Engineer: The target is a bacterial protein containing an RsbT co-antagonist RsbRD N-terminal domain. What site does our 65-residue minibinder face?

Target sequence: MISISIINTLRENHDEVIRRWLEGMHGCIAEDFEEMMLTPMGNGVANKLFGYAVEFLGAEAYEELEVLHKVQAAARDASYRRAAVGFGLTDIVVTALSFRKALNETLINHVTPSSAEDSSNLLAAVLALNRFGDTMVSGDIAGFFACRDFTDSGGEAAA

Starting binder: MDVLRALLRLSPAEEEGLREFVRRRPDSPNLPRVLRVLSESPNPETLAFVRDALAEQEARRRRRR

The predicted pose of the binder on its target:
């Protein structure tokens, strides 16, 4: 169970998470894709994924799987779209890892633990965000190969 | 195709962002893929843009000497 104070800290810093995400990709993915990530097509899913990260941190144990299914589906759809415009799988995964890093860095910058209990609560939140991140990457992989399978089965496959 | 169209339904702002990318990067190796995605749009303005962009790509290739 994640502390409500940590959940509120993340919720209150949405713009910092998005800014850190976009900045963190600079130099880490191909230049065309950096530029596409600055457009609504590239970054439009981020608000939804941020909302799901907050929802996941606040989820009861019996709700967690349902939230993670929503995370995977949103990531899969975004990954399919990125693959369709030419993103490679590595570039797609780097965008997800940068998002997880932005979430974690934002929490660490704004939470100052003053006890062993506070440190344990922050660690629990970081571990939960890592599960969220694993689920994003799972969706990314599924979406990428869904696009490749479509292309291979009837699209413009190269000879 | 229904699966591709459902997954690639772009808002007007998303389409405009990709059109701006095409304008700024006319030599991008990703232009054929971006133009293919835009070609699925129901928006006549976007379809006209795609036709013009494809013609410009062909003209650029023909100017090679």
């Amino acid at each position: 169970m994640i502390s409500i104070s940590i959940i509120n800290t993340l919720r209150e810093n949405h713009d910092e998470v998005i800014r850190r995400w976009l900045e963190g990709m600079h130099g880490c993915i191909a230049e065309d894709f950096e530029e596409m990530m600055l457009t609504p097509m590239g970054n439009g899913v981020a608000n939804k994924l941020f909302g799901y990260a907050v929802e996941f941190l606040g989820a009861e144990a019996y709700e967690e799987l349902e939230v993670l299914h929503k995370v995977q589906a949103a990531a899969r759809d975004a990954s399919y779209r990125r693959a369709a415009v030419g993103f490679g799988l590595t570039d797609i995964v780097v965008t997800a890892l940068s998002f997880r890093k932005a979430l974690n860095e934002t929490l660490i910058n704004h939470v100052t633990p003053s006890s062993a209990e506070d440190s344990s609560n922050l660690l629990a939140a970081v571990l939960a965000l890592n599960r969220f991140g694993d689920t994003m990457v799972s969706g990314d992989i599924a979406g990428f190969f869904a696009c490749r399978d479509f292309t291979d089965s009837g699209g413009e496959a190269a000879a | 195709m229904d699966v591709l169209r459902a997954l690639l339904r772009l808002s007007p702002a998303e389409e405009e962002g990709l059109r701006e990318f095409v304008r700024r990067r006319p030599d991008s190796p990703n232009l054929p893929r971006v133009l293919r995605v835009l070609s699925e749009s129901p928006n006549p303005e976007t379809l006209a843009f795609v036709r013009d962009a494809l013609a410009e790509q062909e003209a650029r290739r023909r100017r090679r000497r």

Analyst: A mostly helical surface, with the target's acidic D32 and E35, basic R81, and nonpolar or aromatic M36, M41, Y80 and V85. All structures and binding outcomes here are computed predictions, not measurements.

Engineer: The first step is N30R. Binder N30 hydrogen-bonds to target D32 and touches F33. Would the mutation disrupt binding?

Analyst: Yes, predicted binding is weaker, so the starting design remains the current lead. The arginine forms a salt bridge with target D32 and touches F87 instead of F33, while other contacts shift. That looks chemically reasonable, and the contacts don't explain the drop.

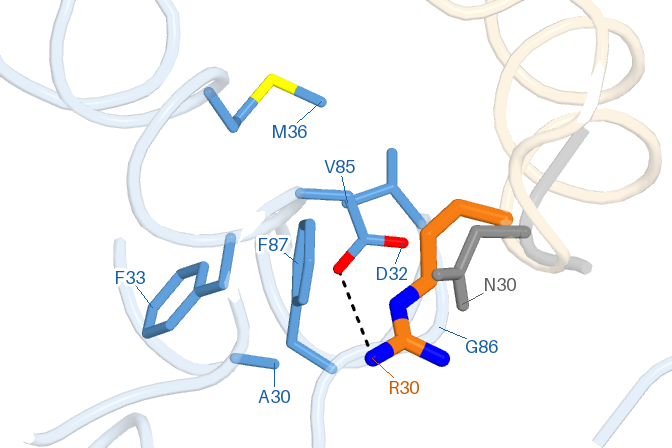
N30R, with the old side chain gray, the new one orange, and target residues including D32, F33 and F87 blue. In every panel, a dashed line is a polar contact in that particular model; some don't hold up in repeat predictions, and the text doesn't count them.

Engineer: Binder M1 touches target F150, L7 meets target D77 and Y80, and F21 lies against target D32, E35 and M36. Do M1I, L7H and F21I give better affinity than the current lead has?

Analyst: No, predicted affinity is far poorer, with no reliable bound arrangement. Losing the broad aromatic ring or making position 7 more polar could be responsible, but the effects can't be separated.

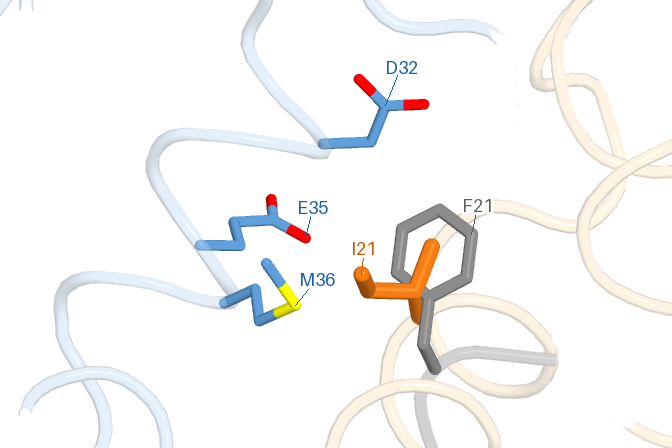
F21I beside target D32, E35 and M36.

Engineer: Binder E14 touches target P40 and M41 and forms a salt bridge with R81. Binder L18 also meets target M41. What do E14N and L18Y do to the interaction?

Analyst: They are predicted to loosen it greatly, leaving the binder's placement uncertain. Asparagine gives up the charge pairing, and tyrosine may be too bulky beside the methionine.

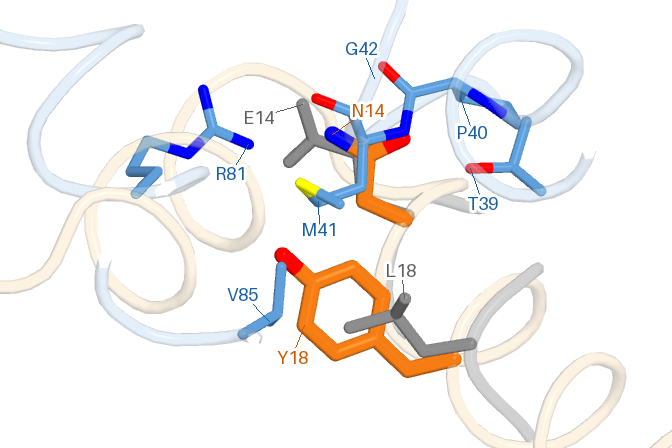
E14N and L18Y, laid onto the earlier design's pose, near target P40, M41 and R81.

Engineer: E14K alone replaces that partner of target R81. How does this variant bind compared with the current lead?

Analyst: Far more weakly, in the prediction, and its contacts can't be trusted. The charge reversal probably turns attraction to target R81 into repulsion.

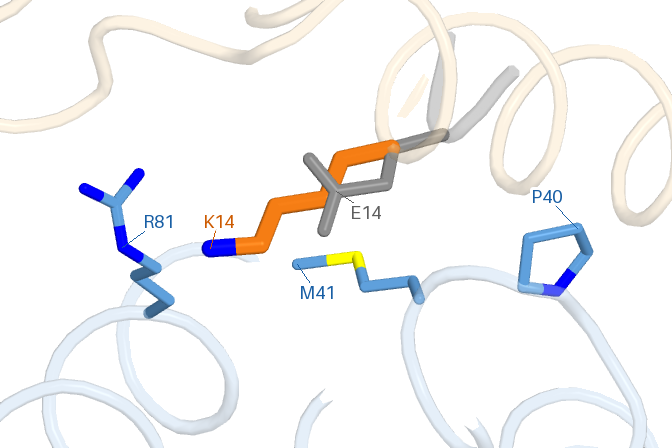
E14K beside target P40, M41 and R81.

Engineer: Binder N30 hydrogen-bonds to target D32, and binder V37 rests on target A84 and V85. Can I order N30K with V37Y without worrying about losing binding?

Analyst: No, binding is expected to drop, and no dependable complex emerges. Tyrosine may crowd a patch that accommodates valine, though the lysine could also contribute.

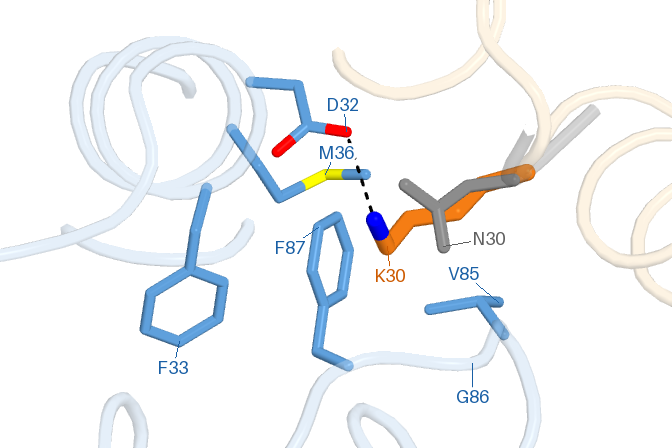
N30K near target D32, F33 and F87.

Engineer: Binder E14 pairs with target R81, while the binder's loop residue R25 forms salt bridges with target E31, D32 and E35. How do E14F and R25I affect the binder?

Analyst: It probably underperforms the current lead by a wide margin, with no clear docking predicted. Both mutations remove charge pairs, and E14K suggests that losing the glutamate could be part of the cause.

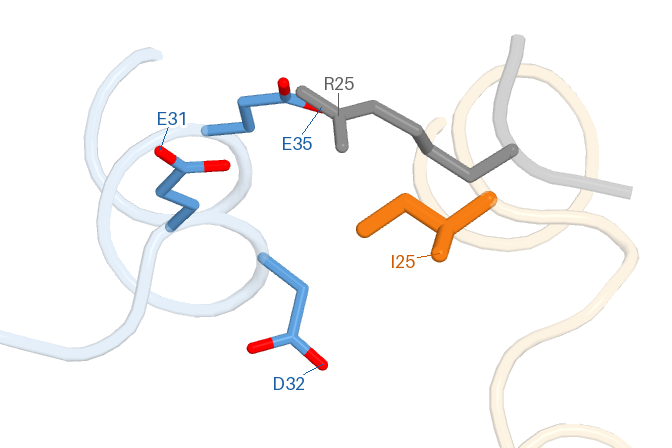
R25I beside target E31, D32 and E35.

Engineer: L4, in the binder's first helix, leans on target Y80. Would L4A disrupt binding?

Analyst: No, predicted binding looks undisturbed, though the mutation isn't carried forward. Alanine touches target F150 instead. Binder L7 and L8 still cover target Y80, which may make this leucine dispensable.

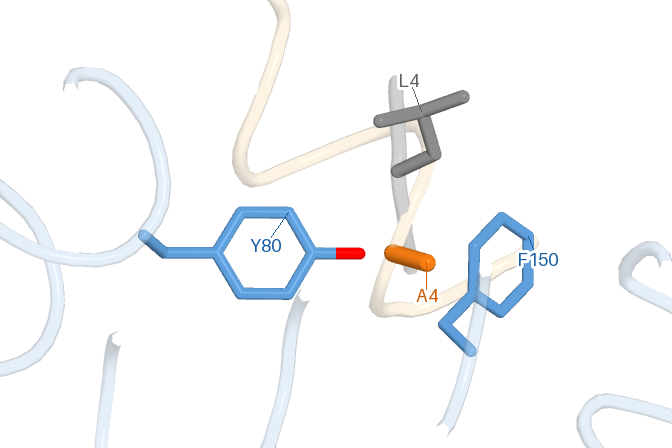
L4A with target Y80 and F150.

Engineer: Binder F21 lies across target D32, E35 and M36, and binder P29 only grazes that D32. Do F21N and P29D give better affinity than the current lead has?

Analyst: No, much poorer computed affinity, without a convincing binding mode. Asparagine offers little nonpolar surface, and aspartate brings negative charge toward an acidic patch. Either could hurt.

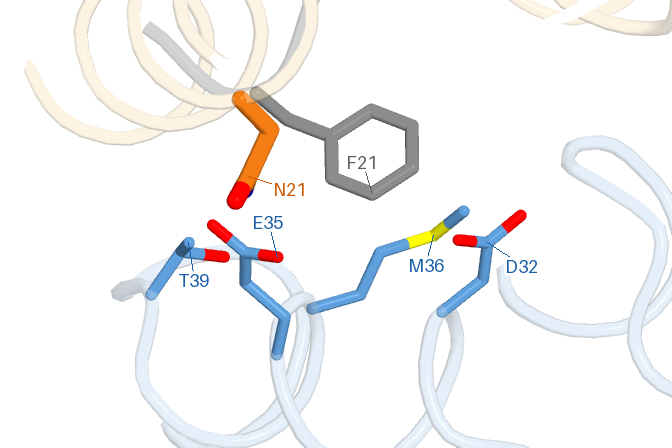
F21N, laid onto the earlier design's pose, near target D32, E35 and M36.

Engineer: Binder R25 pairs with that acidic patch, while R33 and V37 in the binder's third helix touch target V85. What do R25Y, R33F and V37F do to the interaction?

Analyst: They loosen the modelled interaction sharply, and the new contacts are unresolved. These aromatic rings may be too bulky together, but none can be blamed individually.

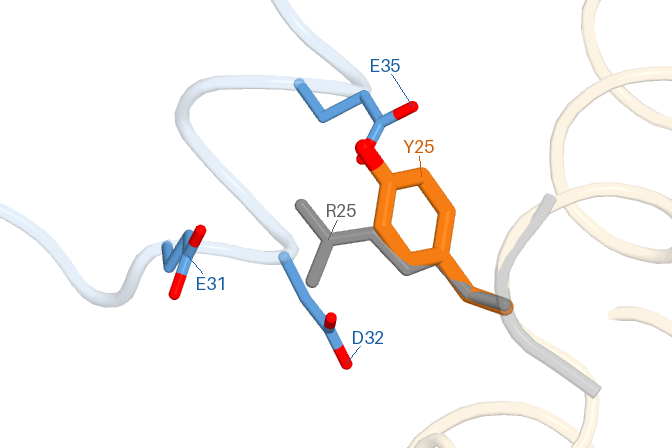
R25Y, laid onto the earlier design's pose, beside target E31, D32 and E35.

Engineer: N30E changes the asparagine that hydrogen-bonds to target D32. How does this variant bind compared with the current lead?

Analyst: It is predicted to bind far more weakly, with no settled position. Glutamate probably repels target D32, which would fit a larger loss than arginine causes here.

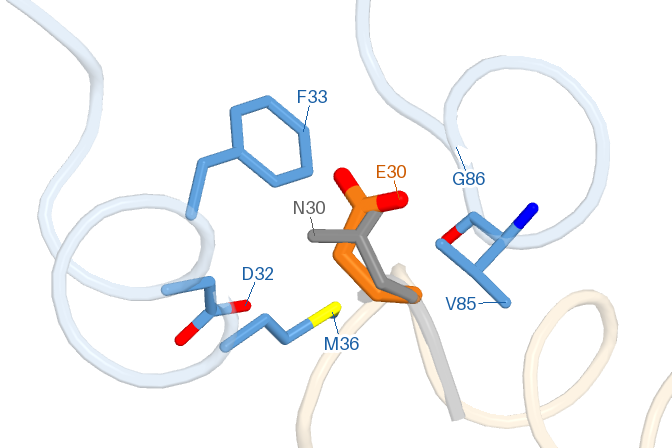
N30E, laid onto the earlier design's pose, near target D32, F33 and M36.

Engineer: Binder F21 covers target M36 and its acidic neighbours, and binder N30 meets target D32 and F33. Can I order F21R with N30S without risking binding?

Analyst: No, predicted binding falls steeply, and the geometry is uncertain. Serine may not reach target D32, and arginine may not replace the ring's packing. Each variant lacking F21 so far fares badly, though always with other mutations present.

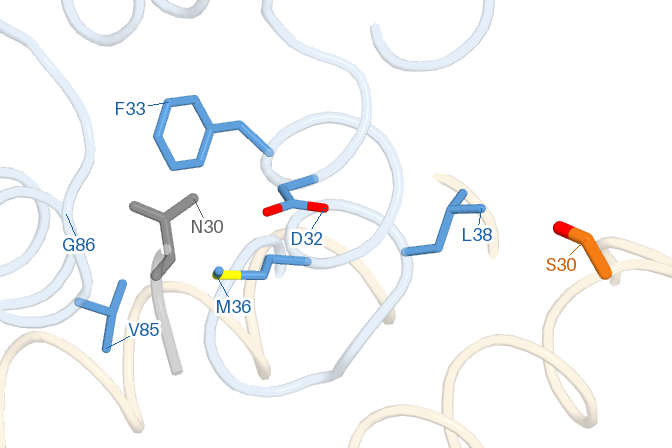
N30S, laid onto the earlier design's pose, near target D32, F33 and G86.

Engineer: Binder L4 touches target Y80, L10 brushes target M41 and R81, and L18 sits against that M41. How do L4I, L10F and L18F affect the binder?

Analyst: It probably falls far short of the current lead, and the prediction can't place it reliably. All three positions stay hydrophobic, so shape is the likely problem, perhaps crowding around target M41.

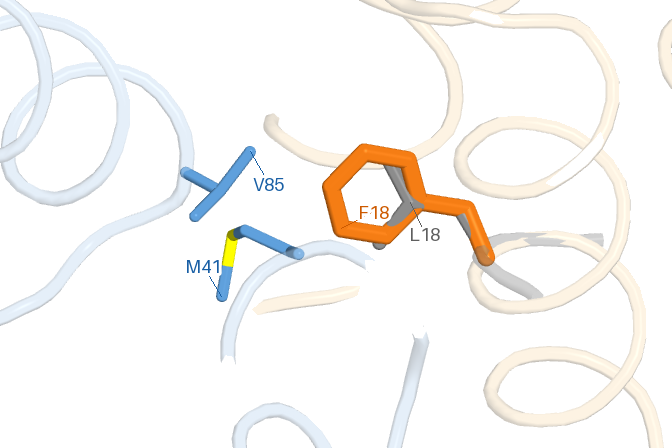
L18F with target M41 and V85.

Engineer: Binder L10 sits in a loop, only skimming target M41 and R81. Would L10E disrupt binding?

Analyst: Yes, computed binding weakens. The glutamate finds no lasting partner, and binder E14 loses its contact with target P40, among other shifts. The leucine may help position the neighbouring helix.

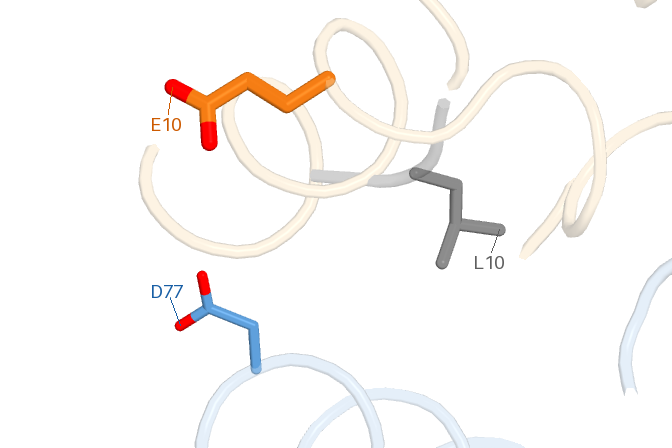
L10E, with the old binder laid onto the new pose, and target D77.

Engineer: Binder L7 touches target D77 and Y80, A13 touches target P40, and E14 pairs with target R81. Do L7I, A13I and E14K improve affinity over the current lead?

Analyst: No, predicted affinity is far poorer, with no trustworthy complex. E14K does comparable damage alone, so it may be explanation enough. The isoleucines don't rescue it.

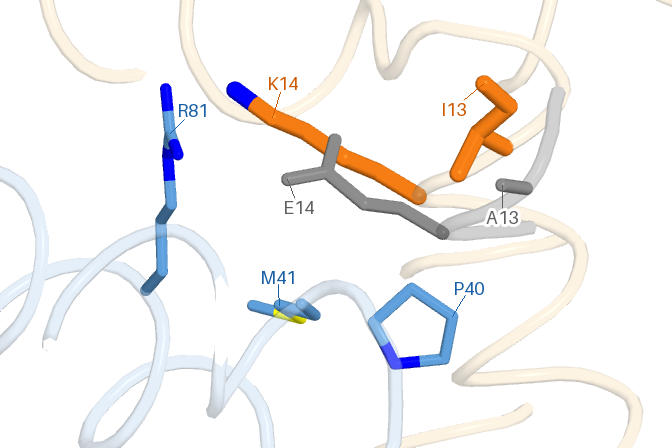
E14K and A13I beside target P40, M41 and R81.

Engineer: Binder M1 touches target F150, E16 has no steady partner, and R25 pairs with target E31, D32 and E35. What do M1S, E16R and R25M do to the interaction?

Analyst: They tighten the predicted interaction, and this variant becomes the current lead. The serine hardly reaches target F150, the new arginine makes no steady contact, and the methionine lies against target D32 and E35. Binder L7 gains a backbone hydrogen bond to target R81, and binder S28 settles against target D32. Closer packing may outweigh the lost salt bridges, though this step doesn't isolate a cause.

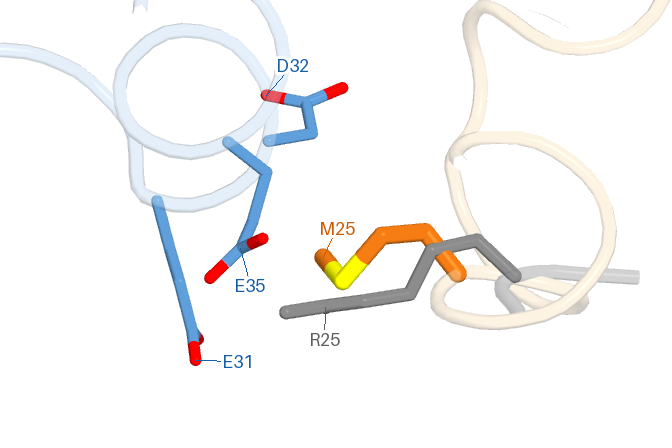
R25M beside target E31, D32 and E35.

Engineer: M25R puts arginine back where methionine now touches target D32 and E35. How does that variant bind compared with the current lead?

Analyst: More weakly, by prediction, so M25 stays. Salt bridges to target D32 and E35 return, but binder S28 loses packing against that D32, as does binder L8 against target R81 and A84. This isolates a benefit of methionine. Exposed salt bridges compete with water and may be worth less here than a snug fit.

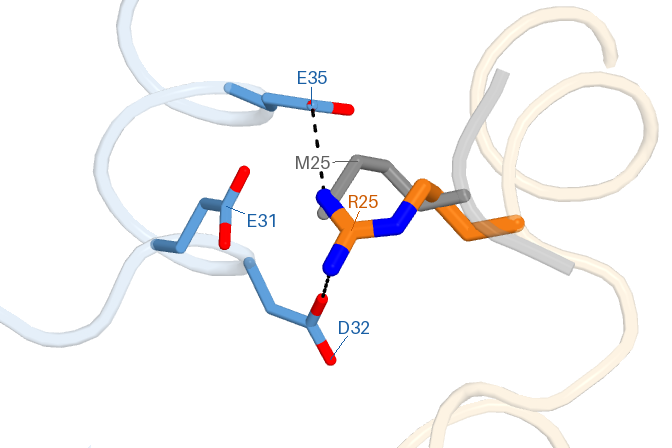
M25R beside target E31, D32 and E35.

Engineer: Binder N30 now hydrogen-bonds to target D32 and touches F33 and G86. Binder E40 has no steady contact. Can I order N30R with E40Y without worrying about binding?

Analyst: Yes, binding is expected to improve, and both mutations join the current lead. The arginine forms a salt bridge with target D32, hydrogen-bonds to the G86 backbone and rests against G86 and F87. The tyrosine only grazes target E156. Since N30R alone hurts the starting design, the gain may depend on E40Y or on the mutations already adopted.

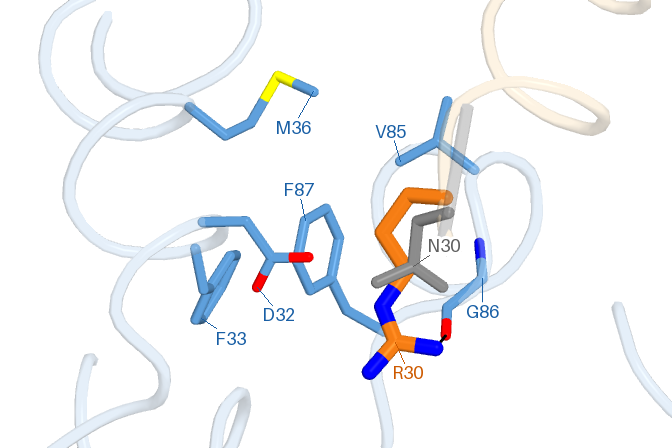
N30R near target D32, G86 and F87.

Engineer: Binder L4 touches target Y80 and F150, R24 forms a salt bridge with target E35, and M25 meets target D32 and E35. How do L4A, R24G and M25I affect the binder?

Analyst: It is predicted to underperform the current lead. Alanine keeps only target F150, isoleucine keeps only target E35, and glycine loses the salt bridge and may destabilize its helix. L4A is neutral in the starting design, so the other two are likelier causes.

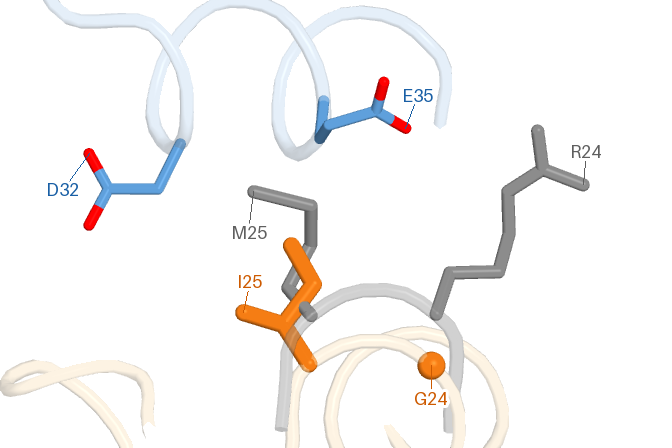
M25I and R24G beside target D32 and E35.

Engineer: Binder R33 lies against target A84, V85 and G86. Would R33N disrupt binding?

Analyst: No, it enhances predicted binding and is kept. Asparagine still touches target V85 and G86 but leaves A84. No new contact explains the gain, though less positive charge near binder R30 might help.

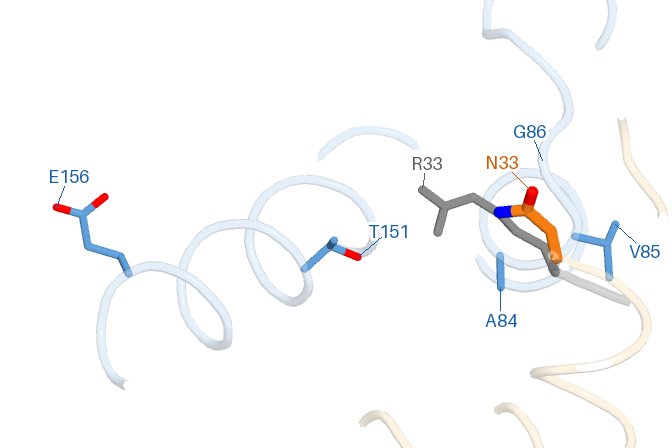
R33N near target A84, V85 and G86.

Engineer: Which design is best overall?

Analyst: The one carrying M1S, E16R, R25M, N30R, R33N and E40Y. Its predicted binding is far better than the starting design's, and its interface is modelled with confidence.

Final binder: SDVLRALLRLSPAEERGLREFVRRMPDSPRLPNVLRVLSYSPNPETLAFVRDALAEQEARRRRRR

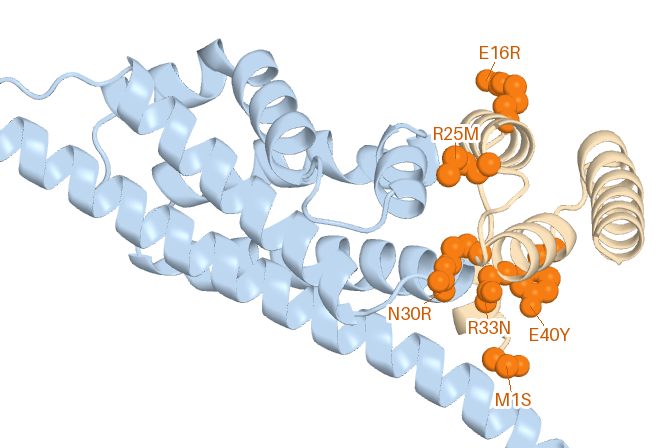
The whole final complex, with the target pale blue, the binder pale orange and side chains that differ from the start as orange spheres.

Engineer: So what does this target want from a binder?

Analyst: The predictions favor glutamate at binder position 14, opposite target R81, amid well-fitted hydrophobic side chains. Binder L7 and L8 cover target Y80, L18 meets target M36 and M41, F21 spans target D32, E35 and M36, and V34 and V37 sit on target V85. Support for those hydrophobic choices comes from contacts and combined mutations only.

Around target D32 and E35, they favor a mix of charge pairing and packing: binder R24 and S28 as polar partners, methionine over arginine at 25, and arginine at 30, though only alongside the other adopted mutations. At 33, asparagine is preferred to arginine.

They argue against lysine at binder position 14 and glutamate at 10 or 30, and more tentatively against losing the ring at 21 or adding aromatic bulk at 18 or 37.